# A nanobody against a Bacillaceae DUF1694 domain-containing protein

The target, a DUF1694 domain-containing protein from Bacillaceae or possibly one domain of it: MNVYEHILQQIYGKPQLLIDEKRLFLNAIYERVVIAITTEQLNSGKIYKAVLEEMEKDNDLRLWINGSKPYNQYAFYVQTAIKLGVPFTVVHSKRASPFGLVLATVSVPSNVNNPFIEDHHFHFDAEDVLEAS

The starting binder, a 120-residue nanobody: QVQLQESGGGLVQPGGSLRLSCAASGSISSFYAMGWYRQAPGKQREQVATIWNDGSTNYADSVKGRFTISRDNAKNTVYLQMNSLKPEDTAVYYCNAVTFYGDEDGEESWGQGTQVTVSS

Backbone model:
Amino acid sequence: MNVYEHILQQIYGKPQLLIDEKRLFLNAIYERVVIAITTEQLNSGKIYKAVLEEMEKDNDLRLWINGSKPYNQYAFYVQTAIKLGVPFTVVHSKRASPFGLVLATVSVPSNVNNPFIEDHHFHFDAEDVLEAS
Amino acid sequence: QVQLQESGGGLVQPGGSLRLSCAASGSISSFYAMGWYRQAPGKQREQVATIWNDGSTNYADSVKGRFTISRDNAKNTVYLQMNSLKPEDTAVYYCNAVTFYGDEDGEESWGQGTQVTVSS
């Protein structure tokens, strides 16, 4: 179990994990997540090459976007998804999420052990994880 | 660090044409993508046109058939030819570029913007 699965278990205890996973992962379920980018990572000005590379490799993907974030933060990823024929959805939910974008498989599990990019922008806002408002 | 400089903005009558230029300088070897975005007063910034390193392009629906993005590799410059201009095209136009440094993640750069005003 990686540290992020452990955090999810500690926060939510016994599972309603699929319902909570869809809130956290912008309508994706964790077993299908290929890459998840935090809101701080999205705001960094850094373009995560791994997101682009995965969209180039596979046609069974959807890009999920946190619509609460400014367009200029996610515009390039959306334009790349359009170029590559990868469907995307901008999620306009009032429910909190710690993620700015999620790349996920549509039909099958991703078989990815760690969908996170653990650089110095990789942080979780506790308010977004707990939905404590 | 990549530096982007827009030029070619100005005042034009409806139905007129303008050509925007964006010259790139600094520590660059190639761009993954370059593009144009615009922001009208009181609105969010929106994509206008993008050109990728493989030559493919994408346009906002509102400008398709009127605007053309192109690139001059020798001058390291991207252009936006804007024809059949309308008052709703009035905005500050920003050049944008994405580059990668080998296997590292990329950097997105923005110019300072150039004003386009379409008014009689």

The site on the target has a loop segment around Lys46 and Ile47, and a helical surface. There the hydrophobic Leu52 and Phe76 lie among polar residues such as Lys49, Glu56, Gln79 and Lys83. The nanobody's CDR3 runs along the loop, CDR1 covers Leu52 and Phe76, and CDR2 meets Gln79 and Lys83, with framework residues adding contacts nearby.

Residues are numbered sequentially along each chain, without an antibody numbering scheme. Every substitution is in the binder. All structures and binding outcomes here are computed predictions, and none comes from an experiment.

## 1. E104Y

With E104Y, predicted binding is essentially unchanged. Glu104 in CDR3 only grazes the target's Lys49, and tyrosine does the same. Neither the charge nor the ring finds a real partner, and the starting design is kept.

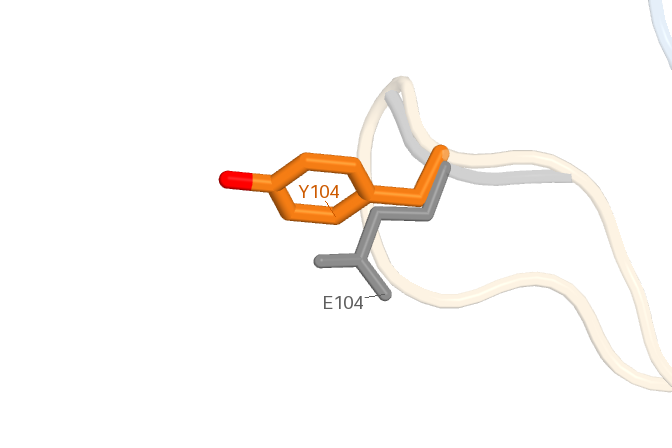
E104Y, with no target residue near enough to draw; in the close-ups the old side chain is gray, the new one orange and target residues blue. Here and below, any dashes link polar atoms that lie close in one sampled model; the discussion ignores those that don't recur across predictions.

## 2. D54Y

D54Y gives a much poorer predicted binder. Asp54 in CDR2 forms a salt bridge with the target's Lys83, whereas tyrosine makes no lasting contact. The lost charge pairing is the likely cause, since a neutral ring cannot replace a carboxylate beside a lysine.

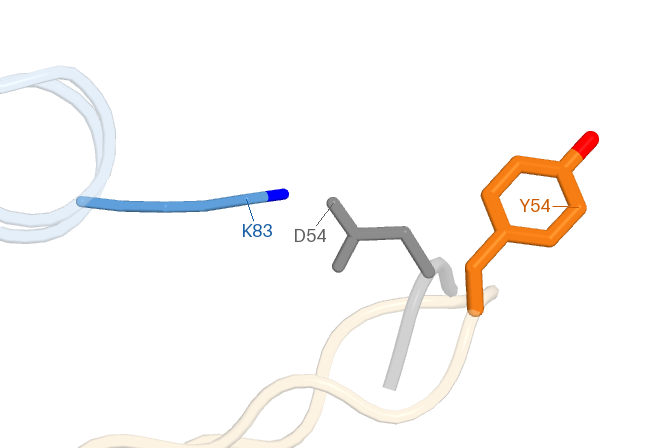
D54Y with the target's Lys83.

## 3. N58T+F100Y+D105S+G106K

N58T+F100Y+D105S+G106K is predicted to bind far worse, and no reliable complex emerges. All the replaced residues have interface roles. Asn58 hydrogen-bonds to the target's Gln79, and Phe100 rests against Ile47, Lys49 and Leu52. Asp105 pairs with Lys46, while Gly106 makes a backbone hydrogen bond with Ile47. This candidate cannot show which change matters most.

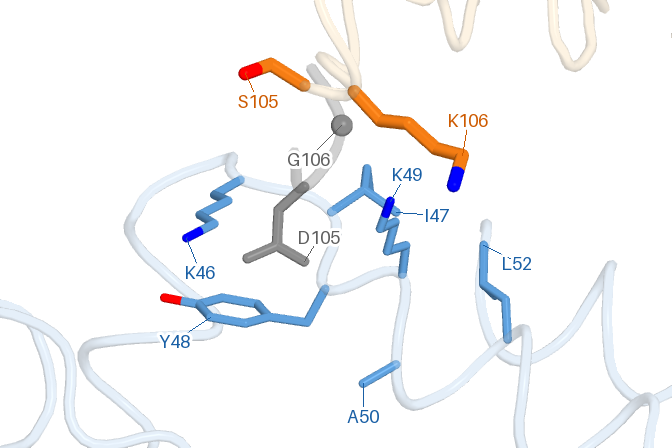
D105S and G106K with target residues Lys46 through Ala50 and Leu52.

## 4. G106K

On its own, G106K is expected to hurt badly. The backbone of Gly106 bonds to that of the target's Ile47, but with lysine the nanobody has no dependable placement. Glycine allows close approach and unusual backbone angles, either of which may matter here. This substitution alone could account for the previous candidate's result.

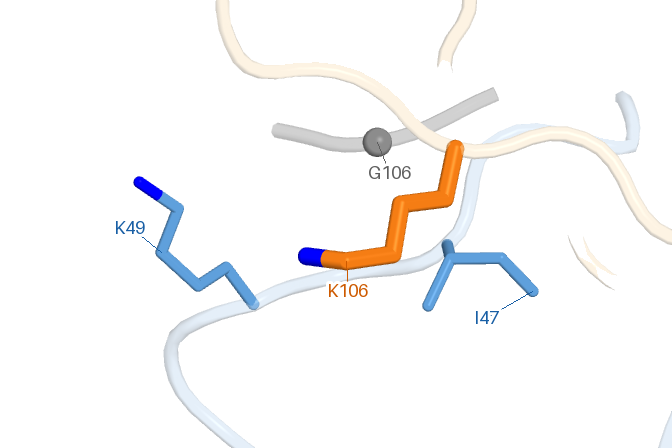
G106K with the target's Ile47 and Lys49.

## 5. W52Y+S56Y+N58M+G106V

W52Y+S56Y+N58M+G106V is a far poorer predicted binder, with an uncertain binding mode. In CDR2 it shrinks Trp52, which lies on the target's Gln79 and Lys83, enlarges Ser56 beside Lys83, and removes the Asn58 amide that bonds to Gln79. Because Gly106 also changes, the CDR2 substitutions cannot be judged separately.

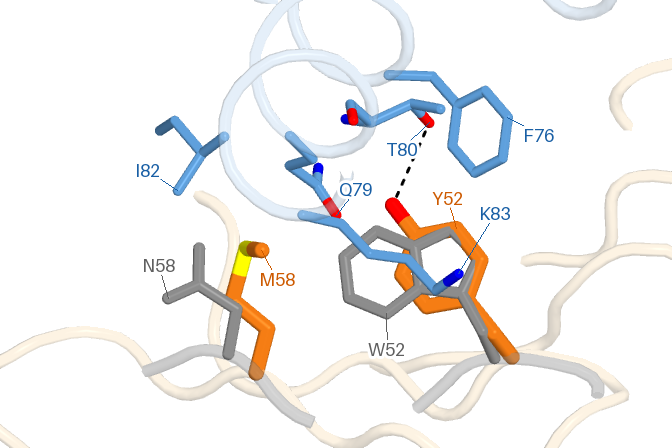
W52Y and N58M with the target's Phe76, Gln79, Thr80, Ile82 and Lys83.

## 6. T50S+F100Y+G106F+E108V

Predicted binding is much worse for T50S+F100Y+G106F+E108V, which yields no trustworthy complex. Thr50 only brushes the target's Gln79, but Phe100, Gly106 and Glu108 all engage Ile47. Reshaping so much of CDR3 around that residue may spoil the fit, with the lost glycine again a suspect.

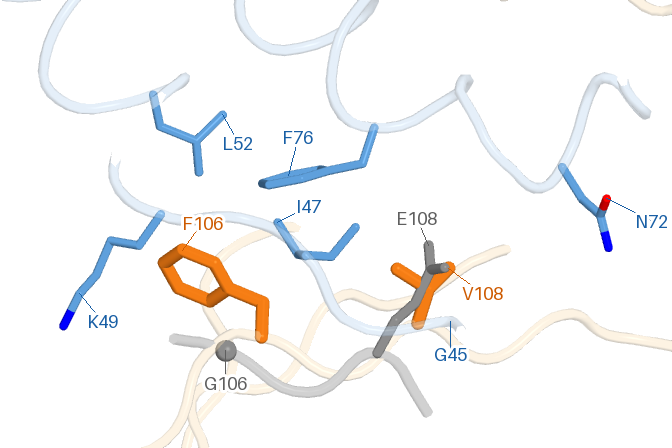
G106F and E108V with target residues including Gly45, Ile47, Leu52 and Phe76.

## 7. G106T

The single substitution G106T is predicted to bind far worse. Threonine hydrogen-bonds to the backbone of the target's Ile47 and also presses against that residue, but its neighbours suffer. Asp105 loses its packing and salt bridge with Lys46, and Gly102 loses its backbone hydrogen bond to Lys49. A side chain at 106 seems to disturb the way CDR3 lies along the target.

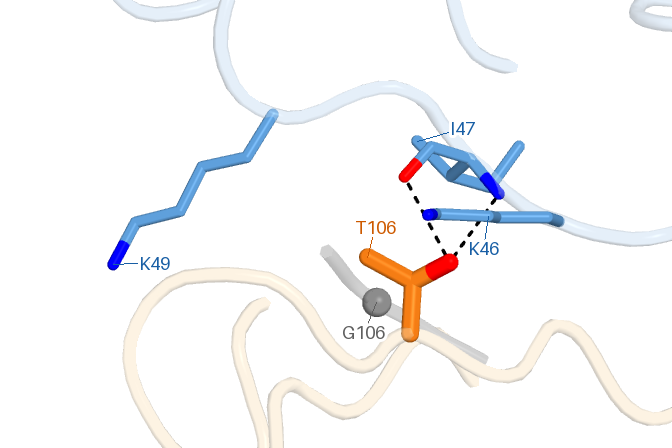
G106T with the target's Lys46, Ile47 and Lys49.

## 8. E104G

E104G is a better predicted binder and becomes the best design so far. The contacts do not explain the gain. Glycine, like glutamate, only skims the target's Lys49, while Gln47 of the binder stops packing on Tyr71 and Gly102 loses its bond to Lys49. Since tyrosine at 104 makes little difference, removing the charge seems insufficient, and glycine may instead ease the turn of CDR3.

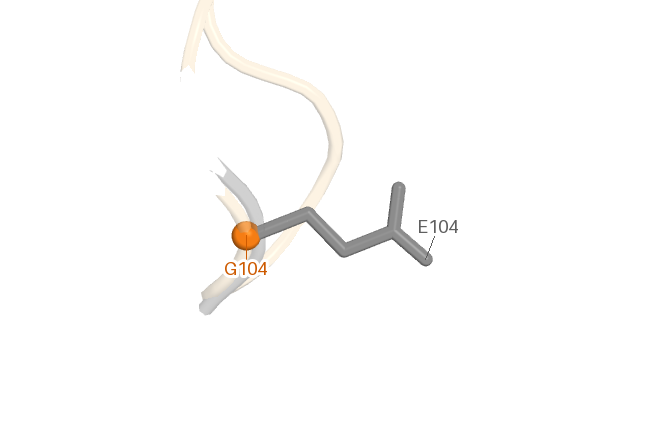
E104G, with no target residue near enough to draw.

## 9. Y32A+D54E+G102E+G106A

Made on the E104G design, Y32A+D54E+G102E+G106A is expected to hurt greatly, and its placement on the target is unresolved. It strips away the Tyr32 ring that covers the target's Leu52 and Phe76, lengthens the acid paired with Lys83, and gives side chains to Gly102 and Gly106. Even alanine may be too much at 106, though that is not tested alone.

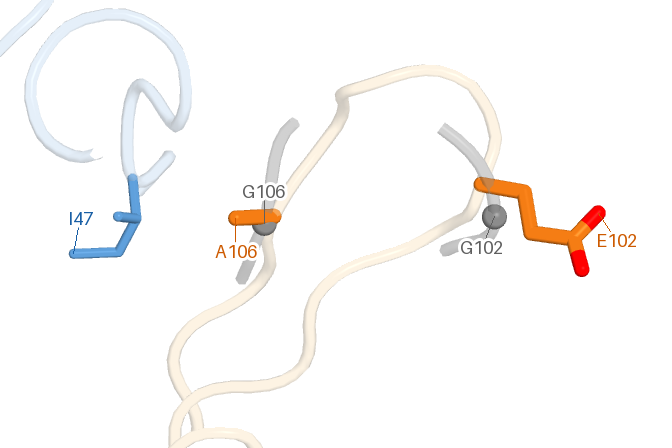
G106A and G102E with the target's Ile47.

## 10. A33R

A33R is predicted to bind worse, although the drop is not a large one. Ala33 in CDR1 sits against the target's Phe76. Arginine keeps that contact and adds a hydrogen bond to Gln79, while Trp52 gains packing on Phe76 and Thr80. However, the binder's Gln47 loses its own bond to Gln79. The cost of fitting a long, charged side chain beside an aromatic ring may outweigh the added contacts.

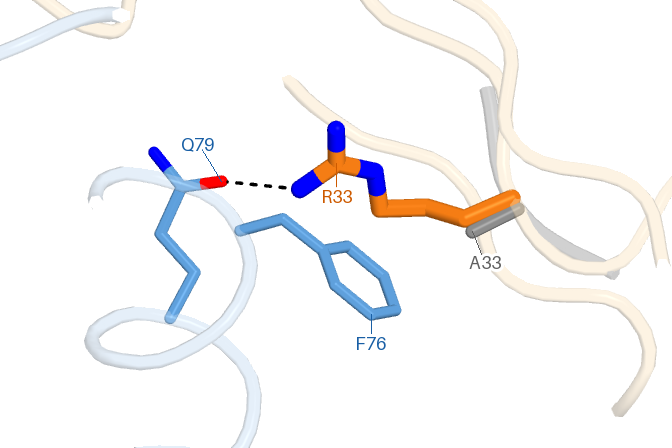
A33R with the target's Phe76 and Gln79.

## 11. Y32H+V98L+G106Y+E107I

Y32H+V98L+G106Y+E107I makes a much poorer predicted binder, with no convincing docked arrangement. Histidine offers the target's Leu52 and Phe76 a smaller, more polar ring, and leucine adds bulk where Val98 meets Ile47 and Phe76. Glu107 has only marginal contact with Gly45 and Ile47. Replacing Gly106 could be enough to explain the result.

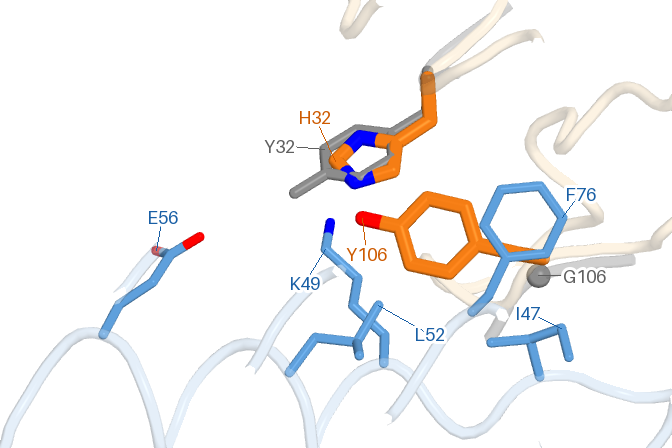
G106Y and Y32H with the target's Ile47, Lys49, Leu52, Glu56 and Phe76.

## 12. Y32M+F100Q+G102R+G106M

The candidate Y32M+F100Q+G102R+G106M is predicted to bind much worse. Met32 leaves the target's Leu52 and only grazes Phe76, and neither Gln100 nor Arg102 holds a contact. Met106 keeps the backbone bond to Ile47 and takes over Phe100's packing on Ile47, Lys49 and Leu52.

CDR2 gains contacts, with Trp52 reaching Phe76 and Thr80 and Ser56 bonding to Lys83. Yet Asp105 loses Tyr48 and, as with G106T, its salt bridge to Lys46. The new contacts apparently cannot make up for these losses and the missing aromatic rings.

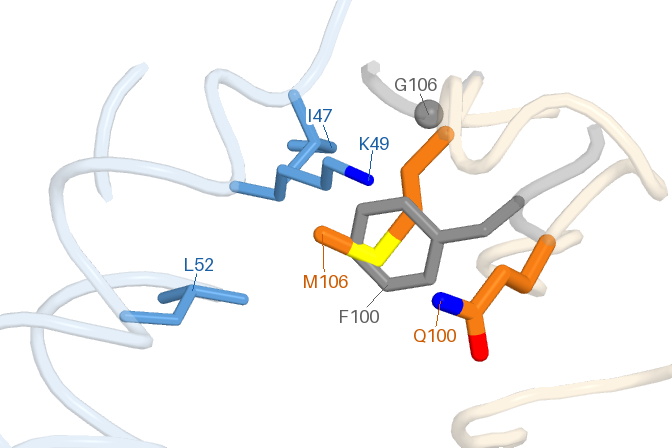
G106M and F100Q with the target's Ile47, Lys49 and Leu52.

## 13. Y32R+F100S+D103N+G106R

Y32R+F100S+D103N+G106R is expected to hurt severely, and no credible complex forms. Polar residues replace both rings that cover the target's Leu52, and Gly106 gains a long side chain. Asp103, only loosely near Lys49, loses its charge. The overall shift toward positive charge may also suit this lysine-rich site poorly.

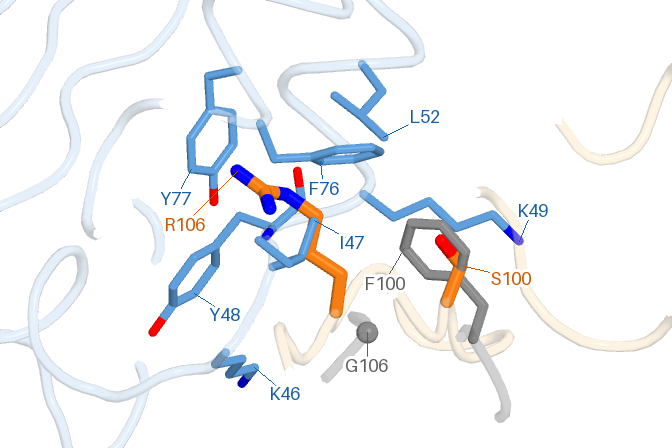
G106R and F100S, laid onto the earlier design's pose, with target residues including Lys46, Ile47, Lys49, Leu52 and Phe76.

## 14. S56D+N58L+Y101P+E108Q

S56D+N58L+Y101P+E108Q is predicted to bind better and becomes the best design so far, with E104G retained. Where Ser56 only brushes the target's Lys83, aspartate packs against it and forms a salt bridge. Leu58 trades a hydrogen bond to Gln79 for packing on Gln79 and the hydrophobic Ile82. Position 101 has no steady contact before or after, although proline may stiffen CDR3. Gln108 stays against Ile47 but lacks the backbone bond to Gly45 that Glu108 makes in the E104G design.

Elsewhere, the binder's Tyr37 and Thr50 now hydrogen-bond to Gln79 in place of its Gln47, and Tyr32 regains the bond to Glu56 seen in the starting design. Tyr37 leaves Ala75, and Asp105 loses its bond to the Lys49 backbone. The closer CDR2 fit is a plausible source of the gain, but no substitution is isolated.

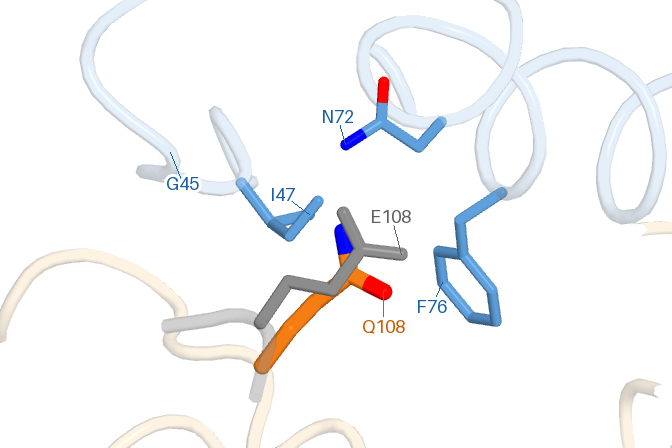
E108Q with the target's Gly45, Ile47, Asn72 and Phe76.

## 15. Y32R+A33Q+D54K+F100P

Against this updated design, Y32R+A33Q+D54K+F100P is a far poorer predicted binder, and its position on the target is uncertain. Gly106 is intact, but the rings of Tyr32 and Phe100 are gone, and a larger, polar residue replaces Ala33 beside the target's Phe76. Lys54 also turns the salt bridge with Lys83 into a likely repulsion. Any of these could contribute.

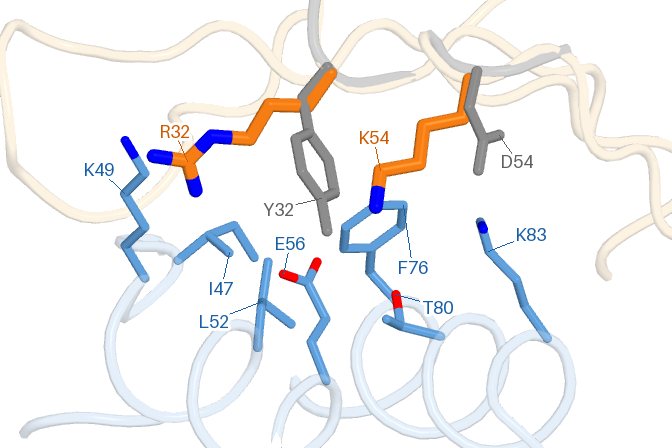
D54K and Y32R, laid onto the earlier design's pose, with target residues including Leu52, Glu56, Phe76 and Lys83.

## 16. Y32F+A33V+D56E+G106D

Y32F+A33V+D56E+G106D is predicted to bind far worse and gives no reliable structure for the complex. Phe32 lacks the hydroxyl suited to bonding with the target's Glu56, Val33 adds bulk by Phe76, and the binder's Glu56 lengthens an acid paired with Lys83. These changes are fairly conservative, so G106D is the leading suspect, though an unproven one.

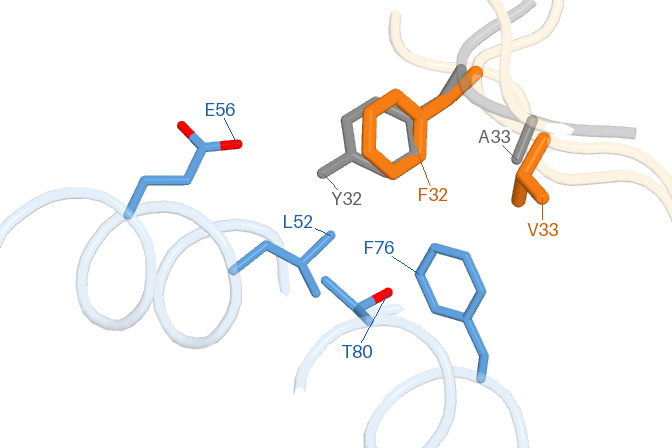
Y32F and A33V with the target's Leu52, Glu56, Phe76 and Thr80.

## 17. W52E

W52E is expected to hurt considerably. Trp52 spans the target's Phe76, Gln79 and Lys83, whereas glutamate keeps only Lys83, with which it forms a salt bridge. CDR1 also loosens, as Tyr32 loses Leu52 and Glu56 and Ala33 loses Phe76.

New contacts from Asp105 to the Lys49 backbone, Gln108 to Gly45 and Trp110 to Asn72 do not compensate. With Asp54 and Asp56 already near Lys83, another acid probably offers little, while the broad indole ring appears to help seat CDR1 as well as CDR2.

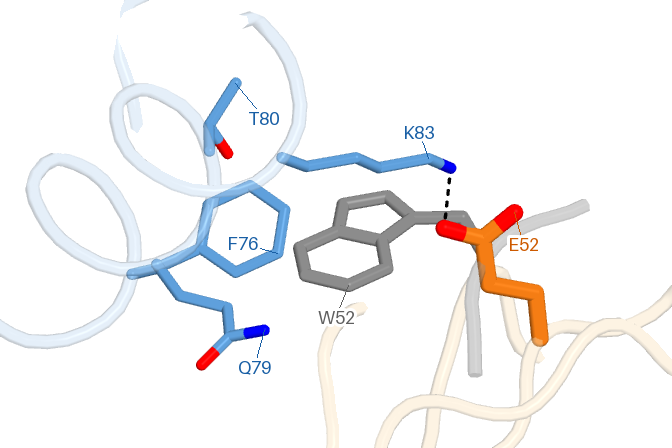
W52E with the target's Phe76, Gln79, Thr80 and Lys83.

## The final design and what the target favors

The best design overall is candidate 14, which carries S56D+N58L+Y101P+E104G+E108Q. It is predicted to bind far better than the starting nanobody, and its interface is modelled with confidence.

Its sequence: QVQLQESGGGLVQPGGSLRLSCAASGSISSFYAMGWYRQAPGKQREQVATIWNDGDTLYADSVKGRFTISRDNAKNTVYLQMNSLKPEDTAVYYCNAVTFPGDGDGEQSWGQGTQVTVSS

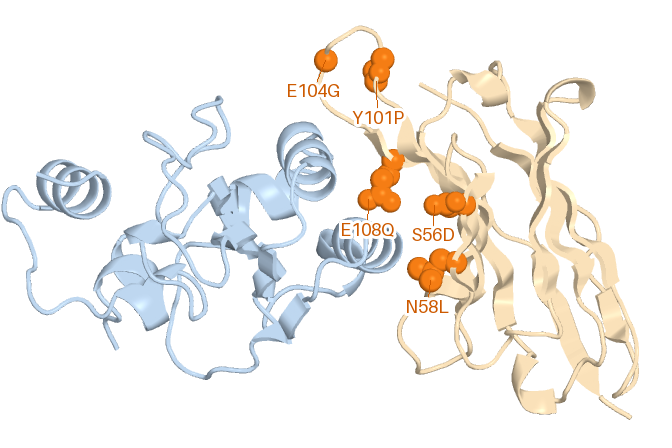
The final complex, with the target pale blue, the binder pale orange and the side chains that differ from the start shown as orange spheres.

Along the target's loop, the predictions favor glycine at binder position 106, bonded backbone to backbone with Ile47, and an acid at 105 to pair with Lys46. Every candidate that replaces Gly106 has much poorer predicted binding, including those with lysine or threonine as the only change. Glycine is also favored at 104, despite making almost no contact.

Over Ile47, Leu52 and Phe76, the favored designs keep aromatic Tyr32 and Phe100 with compact Ala33 and Val98, and Tyr32 also bonds to the target's Glu56. Of these positions, only 33 is tested alone, where alanine is preferred to arginine.

Around Gln79 and Lys83, the predictions favor a broad tryptophan ring at 52 and aspartate at 54. Asp56 adds charge pairing with Lys83 and Leu58 reaches Ile82, though both are supported only as part of a combined change. Tyr37 and Thr50 supply hydrogen bonds to Gln79.

The changes to avoid are a side chain at 106, loss of the acid at 54, arginine at 33, and giving up the packing of Trp52 for one more salt bridge.